Substitutions in a minibinder for ribosomal protein bS6

The surface we are looking at is mostly beta sheet, with a loop and part of a helix at its borders. Aromatic and aliphatic side chains lie across it, interspersed with charged ones. It belongs to bS6, a protein of the bacterial small ribosomal subunit, and a 63-residue minibinder covers it with two helices and its N-terminal segment.

Here is the target: MNTYELTLLFPDGKDAKEKTRVVKMIEDFVKKHKGSLLKTESWGTKNLAYPIKKQVTAEYEHFVLSLESTDQPELERFLSLDEYLLRYLVVRV

And here is the starting binder: EMTDEEIEEIMAKRAIRLLKRGNKPKARQALEIVLALMGDPPNPPEKEQEVLKQIEEVEKELE

Modelled complex:
Amino acid sequence: MNTYELTLLFPDGKDAKEKTRVVKMIEDFVKKHKGSLLKTESWGTKNLAYPIKKQVTAEYEHFVLSLESTDQPELERFLSLDEYLLRYLVVRV
Amino acid sequence: EMTDEEIEEIMAKRAIRLLKRGNKPKARQALEIVLALMGDPPNPPEKEQEVLKQIEEVEKELE
């Protein structure tokens, strides 16, 4: 089990169902792989210095979770393929 | 909620940590998140000056 920090940038107020879908995918993935979601935290809505996917504001969401190192690459793959996210970062602690 | 400066500091430190681990692709991802917030102001506030210095270090390492 390793601890990972996730930073996700979502479009601000564009589609609440899509944000919920991505967050639920993370929660379900962690549960399925017997990990733990240790902390969730909204860092707030922020103005972007330049547009990303035509968005000028973003919702910053932060997660701390535990997963086996063999499971983490699949989660990061799902994030990398998600079309709703503006940016993501997965960092091992 | 966190301030822009707090987020920038956290993410810049993560970028530096990732570079020290030899993970340039993830360091670039962290840098892109920082740059999306701050831009490049000519006379930044004091805390932002420290973050900009850290960002410059990461950018030089990613060239």

All the structures and binding effects we will see come from computation, not experiment. Each mutant is built on the working design, the best so far, and compared with it. Substitutions carry forward only where I say so.

1. We begin with I to R at position 10, R to M at 14 and G to D at 39. Binder I10 rests on target W43, G39 grazes target A49, and R14 pairs with target E5 while hydrogen bonding to T7 and H62. Predicted affinity is lower. The new R10 keeps its ring contact and pairs with target E41, and D39 has no partner. M14 trades the polar network for target V91, a plausible source of the loss.

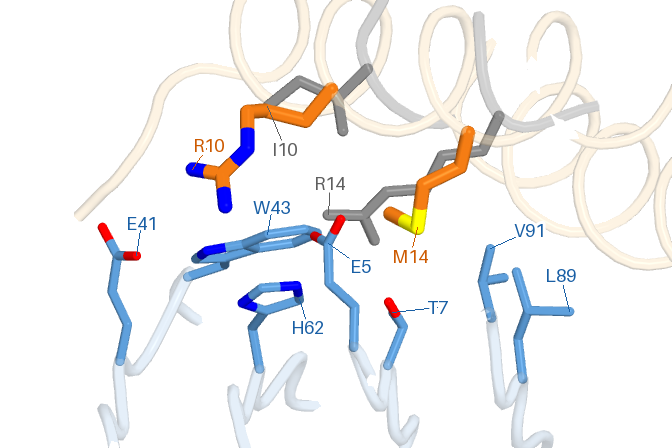
R to M at 14 and I to R at 10 near target E5, E41 and W43, with old side chains gray, new ones orange and target residues blue. Here and below, any dashes link polar atoms that lie close in one sampled model; some don't hold up in repeat predictions, and the text doesn't count them.

2. Next come E to H at position 1, which touches target G44, and Q to W at 29, which hydrogen bonds to the backbone of target Y88. The pair is expected to hurt badly. The binder can no longer be placed reliably, so there are no contacts to explain why.

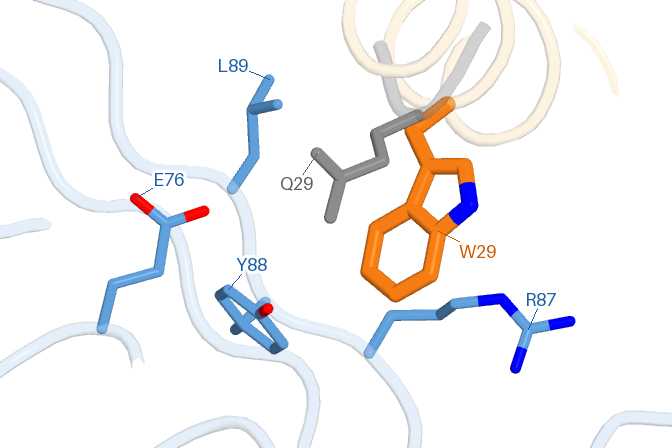
Q to W at 29, with target R87, Y88 and L89.

3. Now take R to Y at position 17 and Q to Y at 29, which respectively form a salt bridge with target E5 and that bond to target Y88. This is predicted to destabilize the complex. Binder Y17 reaches target V91 and the R92 backbone, but binder R21 loses its own bond there, and Y29 only skims the surface. The lost polar contacts may outweigh the gains.

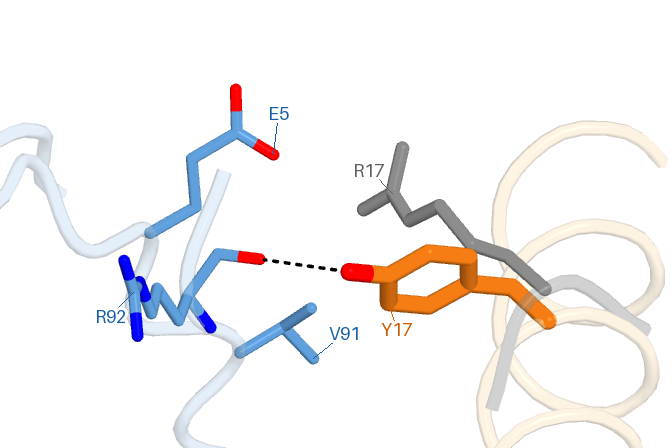
R to Y at 17, with target E5, V91 and R92.

4. This mutant has E to S at position 1, against target G44, and N to D at 23, a loop position with no lasting target contact. Predicted affinity is higher, and both enter the working design. Binder S1 only brushes target S42, W43 and G44, and D23 has no partner, so the contacts leave the gain unexplained.

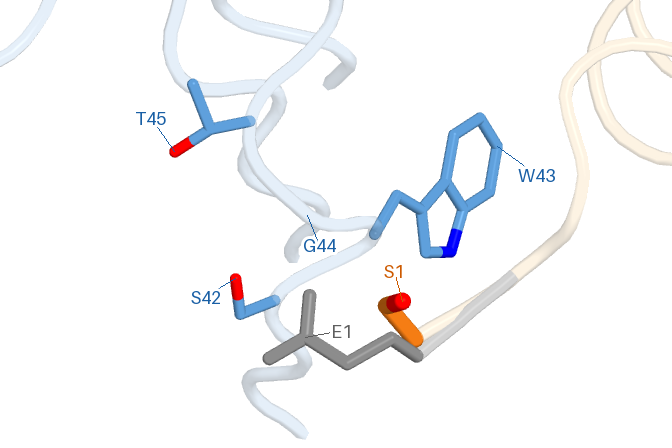
E to S at 1, beside target S42 through T45.

5. We try M to W at position 2 and M to Q at 11. Both methionines lie against target W43; M2 also makes backbone hydrogen bonds to target W43 and K46, and M11 touches target T7. The result is predicted to be very harmful. No dependable binding arrangement emerges, though disturbed packing around target W43 is a reasonable guess.

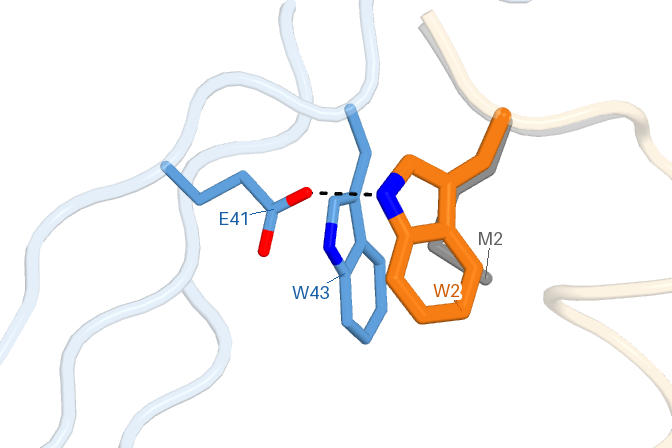
M to W at 2, with target E41 and W43.

6. Here we have M to I at position 2, A to L at 36 and L to I at 37. Binder M2 holds target W43, A36 shares a backbone hydrogen bond with target A49, and L37 leans on target K46 and Y60. The combination is expected to reduce affinity. L36 gains target L48, Y50 and I52, but I2 loses the W43 backbone bond, I37 loses K46, and binder M11 loses its packing. Those losses could mask a useful substitution at 36.

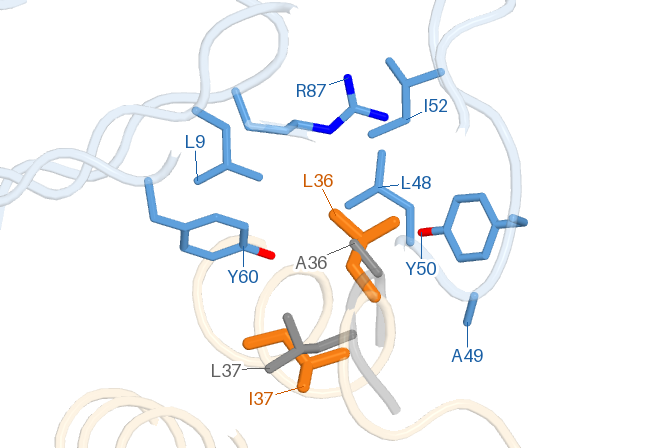
A to L at 36 and L to I at 37, with target L48, Y50, I52 and Y60.

7. Consider L to A at position 37, against target K46 and Y60, with G to A at 39, just touching target A49. Predicted affinity is much lower. Binder A37 hardly reaches the target and A39 makes no lasting contact. Alanine is probably too small at 37, although losing glycine may also strain the loop.

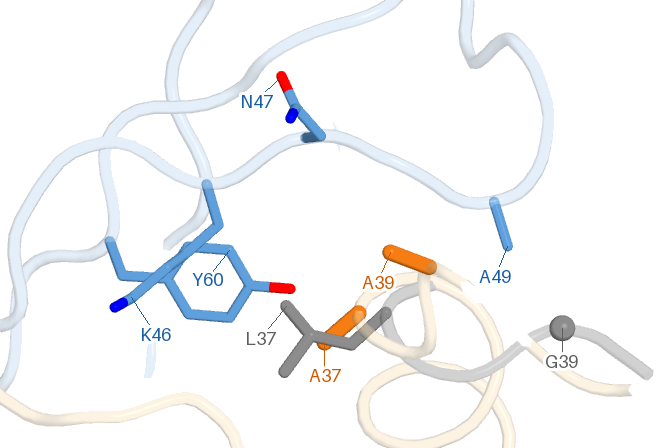
L to A at 37 and G to A at 39, with target K46, A49 and Y60.

8. Next are D to L at position 4, I to M at 7 and R to A at 17. Binder D4 pairs with target K46, I7 sits on target W43 and Y60, and R17 currently just grazes target E5 and V91. These are predicted to destabilize the complex greatly. M7 retains the aromatic contacts, but A17 is out of reach, and both the K46 salt bridge and binder M2's backbone bond to target W43 disappear. That edge of the interface seems to loosen.

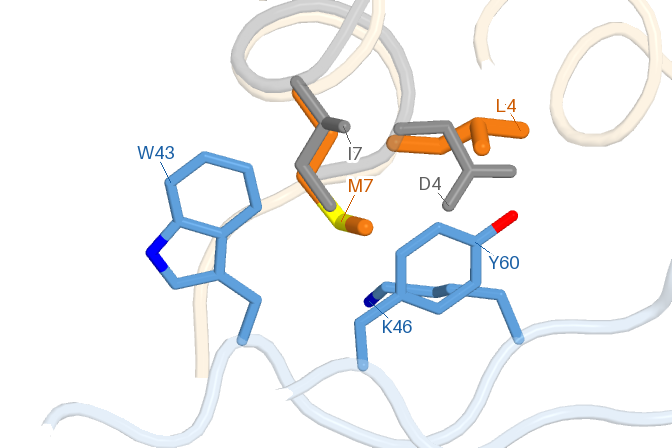
I to M at 7 and D to L at 4, with target W43, K46 and Y60.

9. This mutant combines M to L at position 2, on target W43, with L to F at 37, on target K46 and Y60. It is expected to reduce affinity sharply. Binder L2 still touches the tryptophan but loses the backbone bond to it, and F37 keeps only the tyrosine. Both remain hydrophobic, suggesting that shape matters at one or both sites.

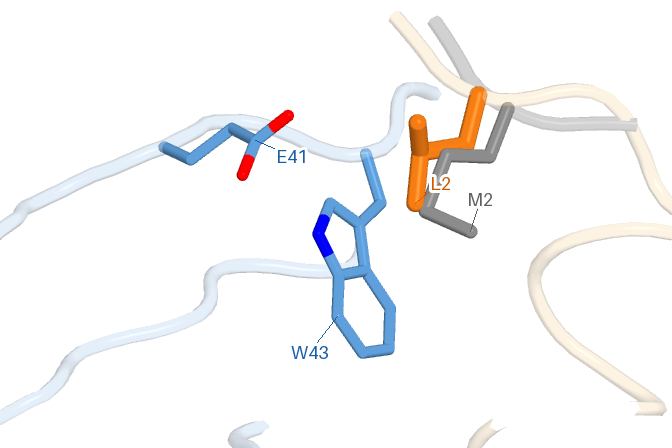
M to L at 2, with target E41 and W43.

10. Now we make D to F at position 4, the partner of target K46, and A to S at 30, which lightly touches target L89. Predicted affinity is far lower. Binder F4 finds no partner, while S30 sits much as alanine does. The missing salt bridge is a likely cause, though the second helix also loses contacts with target L9, R87 and Y88.

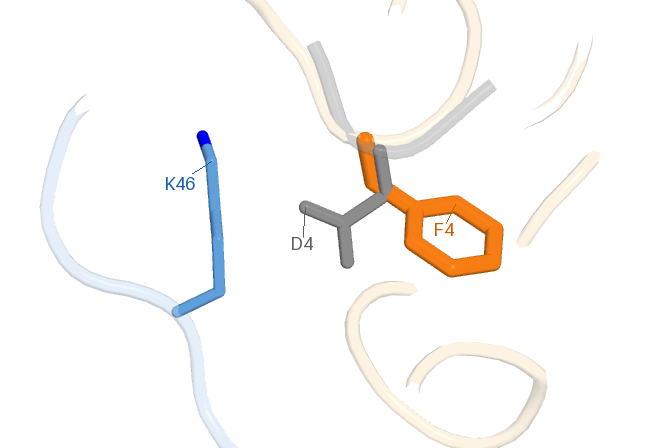
D to F at 4, with target K46.

11. Take S to Q at position 1, which skims target S42 through G44, and D to W at 4, paired with target K46. This is expected to hurt. Binder Q1 stays marginal, while W4 spreads over target W43 through K46 and Y60. The broad contact apparently cannot repay the loss of the salt bridge and of binder M2's backbone bonds.

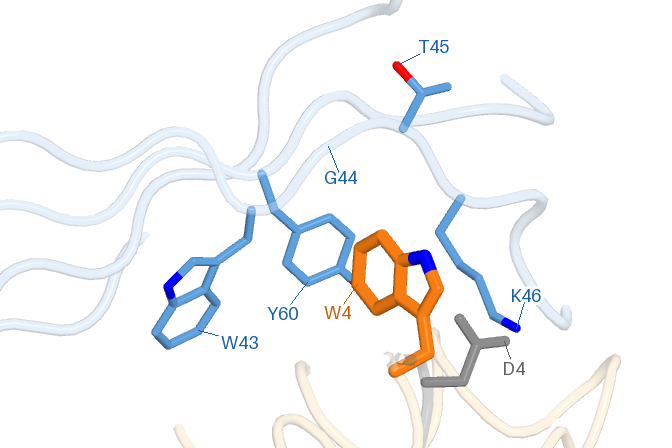
D to W at 4, with target W43, K46 and Y60.

12. In the second helix, we change I to Q at position 33 and L to I at 35. Binder I33 covers target T7, L9 and R87, and L35 brushes target A49 and Y50. The mutant is predicted to be strongly harmful. Q33 keeps those neighbors and bonds to the target T7 backbone, and I35 settles on Y50, but binder E32 loses its salt bridge to target R87. Burying a polar amide may cost more than the new bond returns.

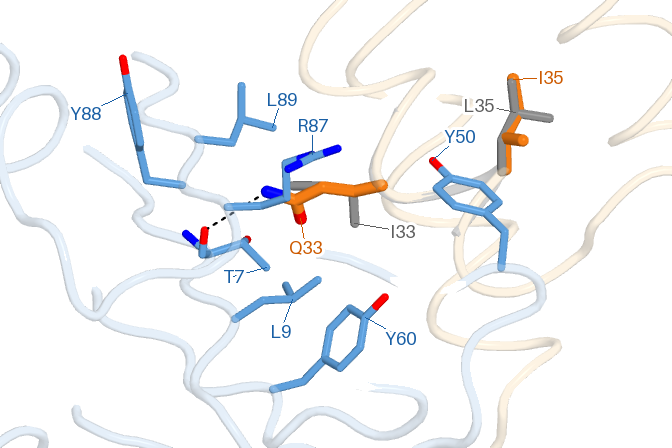
I to Q at 33 and L to I at 35, with target T7, L9, Y50 and R87.

13. Here the substitutions are I to K at position 7, K to R at 26 and L to F at 37. Binder I7 touches target W43 and Y60, K26 engages target E76 and V90, and L37 meets target K46 and Y60. Together they are expected to hurt severely. The binder's placement becomes uncertain, so contacts cannot tell us which is responsible.

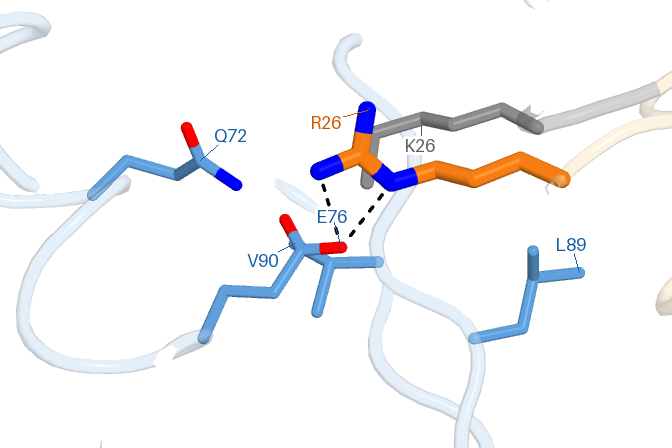
K to R at 26, with target E76, L89 and V90.

14. We turn to D to R at position 4, R to D at 14 and Q to F at 29, whose polar partners include target K46, E5 and Y88, respectively. Predicted affinity is much lower. Binder F29 finds target L9, R87 and L89, but R4 loses contact and D14 puts a negative charge beside target E5. Reversing the binder's charge in both salt bridges probably dominates.

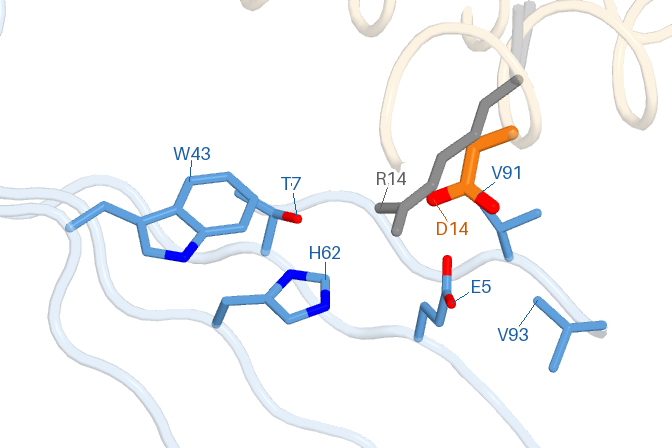
R to D at 14, with target E5, T7, H62 and V91.

15. Next is E to L at position 5, which has no lasting target contact, with A to P at 36, backbone bonded to target A49. This is predicted to stabilize the complex, and both join the working design. Binder P36 keeps that bond and nestles among target L48, Y50 and I52, while binder I33 gains target Y60. Since L5 stays off the target, proline is the likelier contributor, but it is not tested alone.

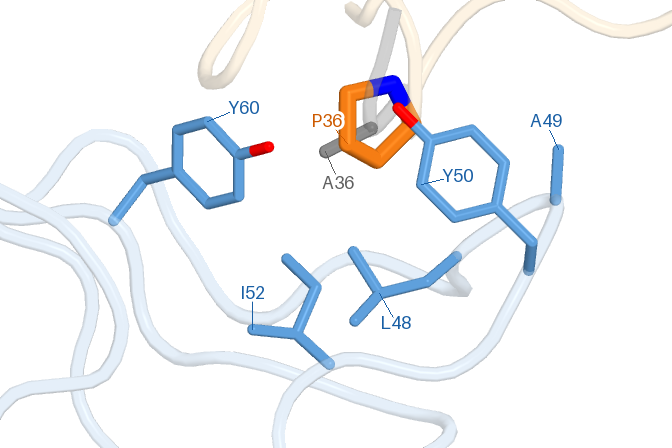
A to P at 36, with target L48, A49, Y50 and I52.

16. This mutant carries P to K at position 25, P to N at 42 and V to I at 51, none in sustained contact with the target. The set is expected to enhance affinity and is carried forward. The new residues also stay clear of the target, while binder I7 gains target K46 and binder I33 loses target Y88. Contacts offer little explanation; an effect on the binder's fold is possible.

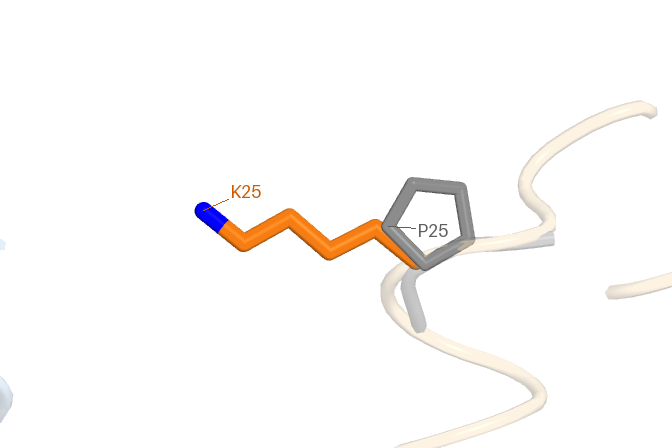
P to K at 25, with no target residue near enough to draw.

17. Now come Q to N at position 29, bonded to the target Y88 backbone, and L to I at 37, against target K46 and Y60. They are predicted to be harmless but bring no clear gain, so the working design stands. Binder I37 keeps both partners, while the shorter N29 loses the hydrogen bond, which suggests that bond is dispensable.

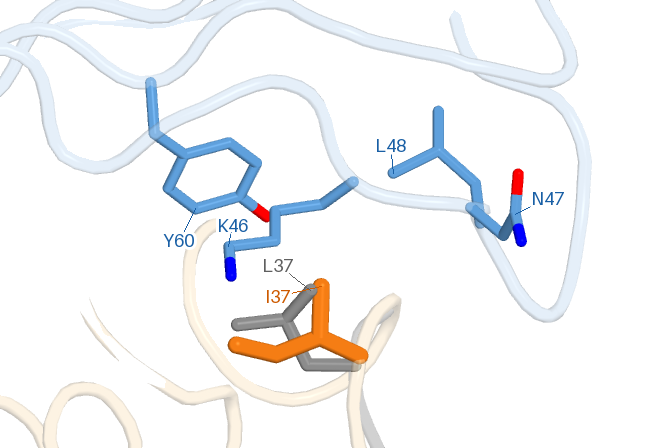
L to I at 37, with target K46 and Y60.

18. Consider Q to S at position 29, A to M at 30 and E to G at 32. Binder Q29 bonds to target Y88, A30 grazes target L89, and E32 now only brushes target Y50 and R87. Predicted affinity is far lower. M30 presses on target L89, S29 skims it, and the G32 backbone bonds to target R87, yet binder I7 and I10 lose contacts. Added bulk or a helix-weakening glycine may shift the binder.

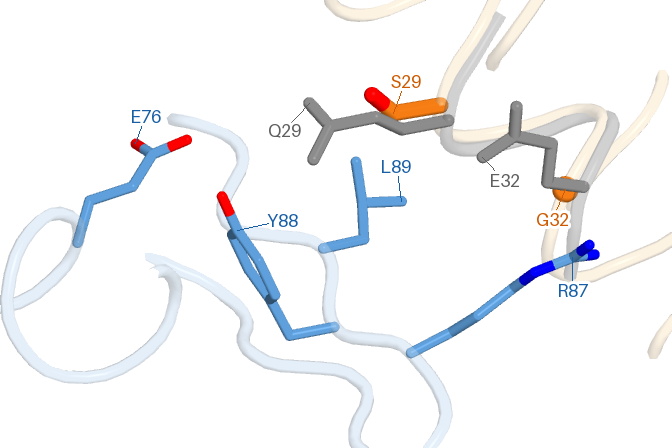
E to G at 32 and Q to S at 29, with target R87, Y88 and L89.

19. We make S to N at position 1, lightly touching target S42 through G44, and I to R at 7, seated among target W43, K46 and Y60. This is predicted to be very harmful. Binder N1 has no partner. R7 keeps W43 and pairs with target E41, but lies near the positive target K46, and binder M2 loses its hold. Repulsion and displacement of the N-terminal segment are likely reasons.

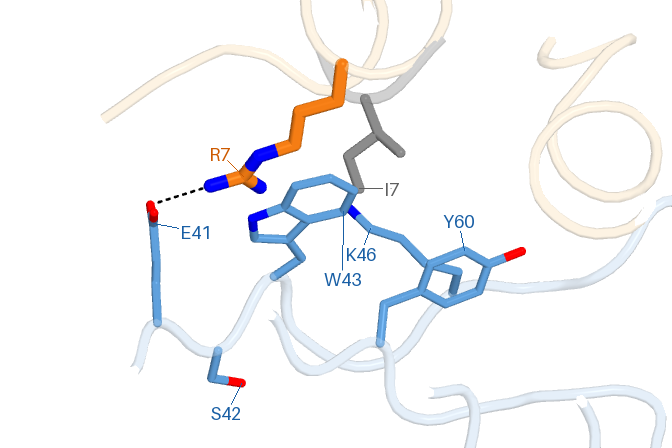
I to R at 7, with target E41, W43 and K46.

The best design overall is mutant 16, which includes the substitutions of mutants 4 and 15. Its predicted affinity is far higher than that of the start, and its interface is modelled with confidence.

Its sequence is: SMTDLEIEEIMAKRAIRLLKRGDKKKARQALEIVLPLMGDPNNPPEKEQEILKQIEEVEKELE

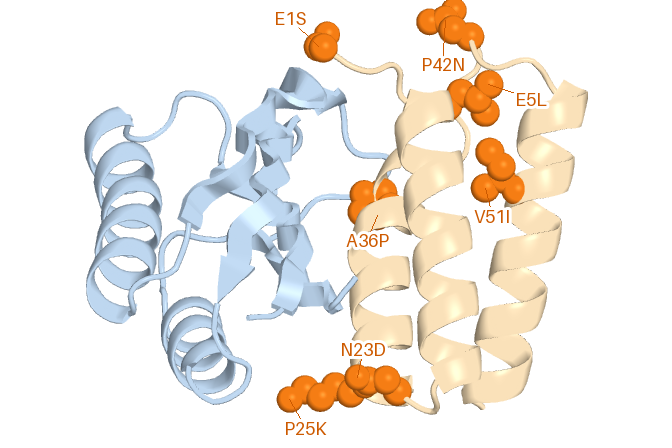
The final complex, with the target pale blue, the binder pale orange and side chains that differ from the start as orange spheres.

So what does this target want? The predictions favor well-fitted hydrophobic side chains: binder M2, I7, I10 and M11 around target W43, binder I33 over target T7, L9 and Y60, leucine or isoleucine at 37, and proline at 36 against the target's L48 to I52 loop. They also favor complementary charges, with binder D4 facing target K46, binder R14 and R17 facing target E5, and binder K26 facing target E76.

Because substitutions always come in groups here, these preferences are inferences. The predictions argue against removing or reversing those charges, putting polar residues at 7, 11 or 33, making 37 tiny or aromatic, and disturbing the backbone bond between binder M2 and target W43, even in exchange for new contacts.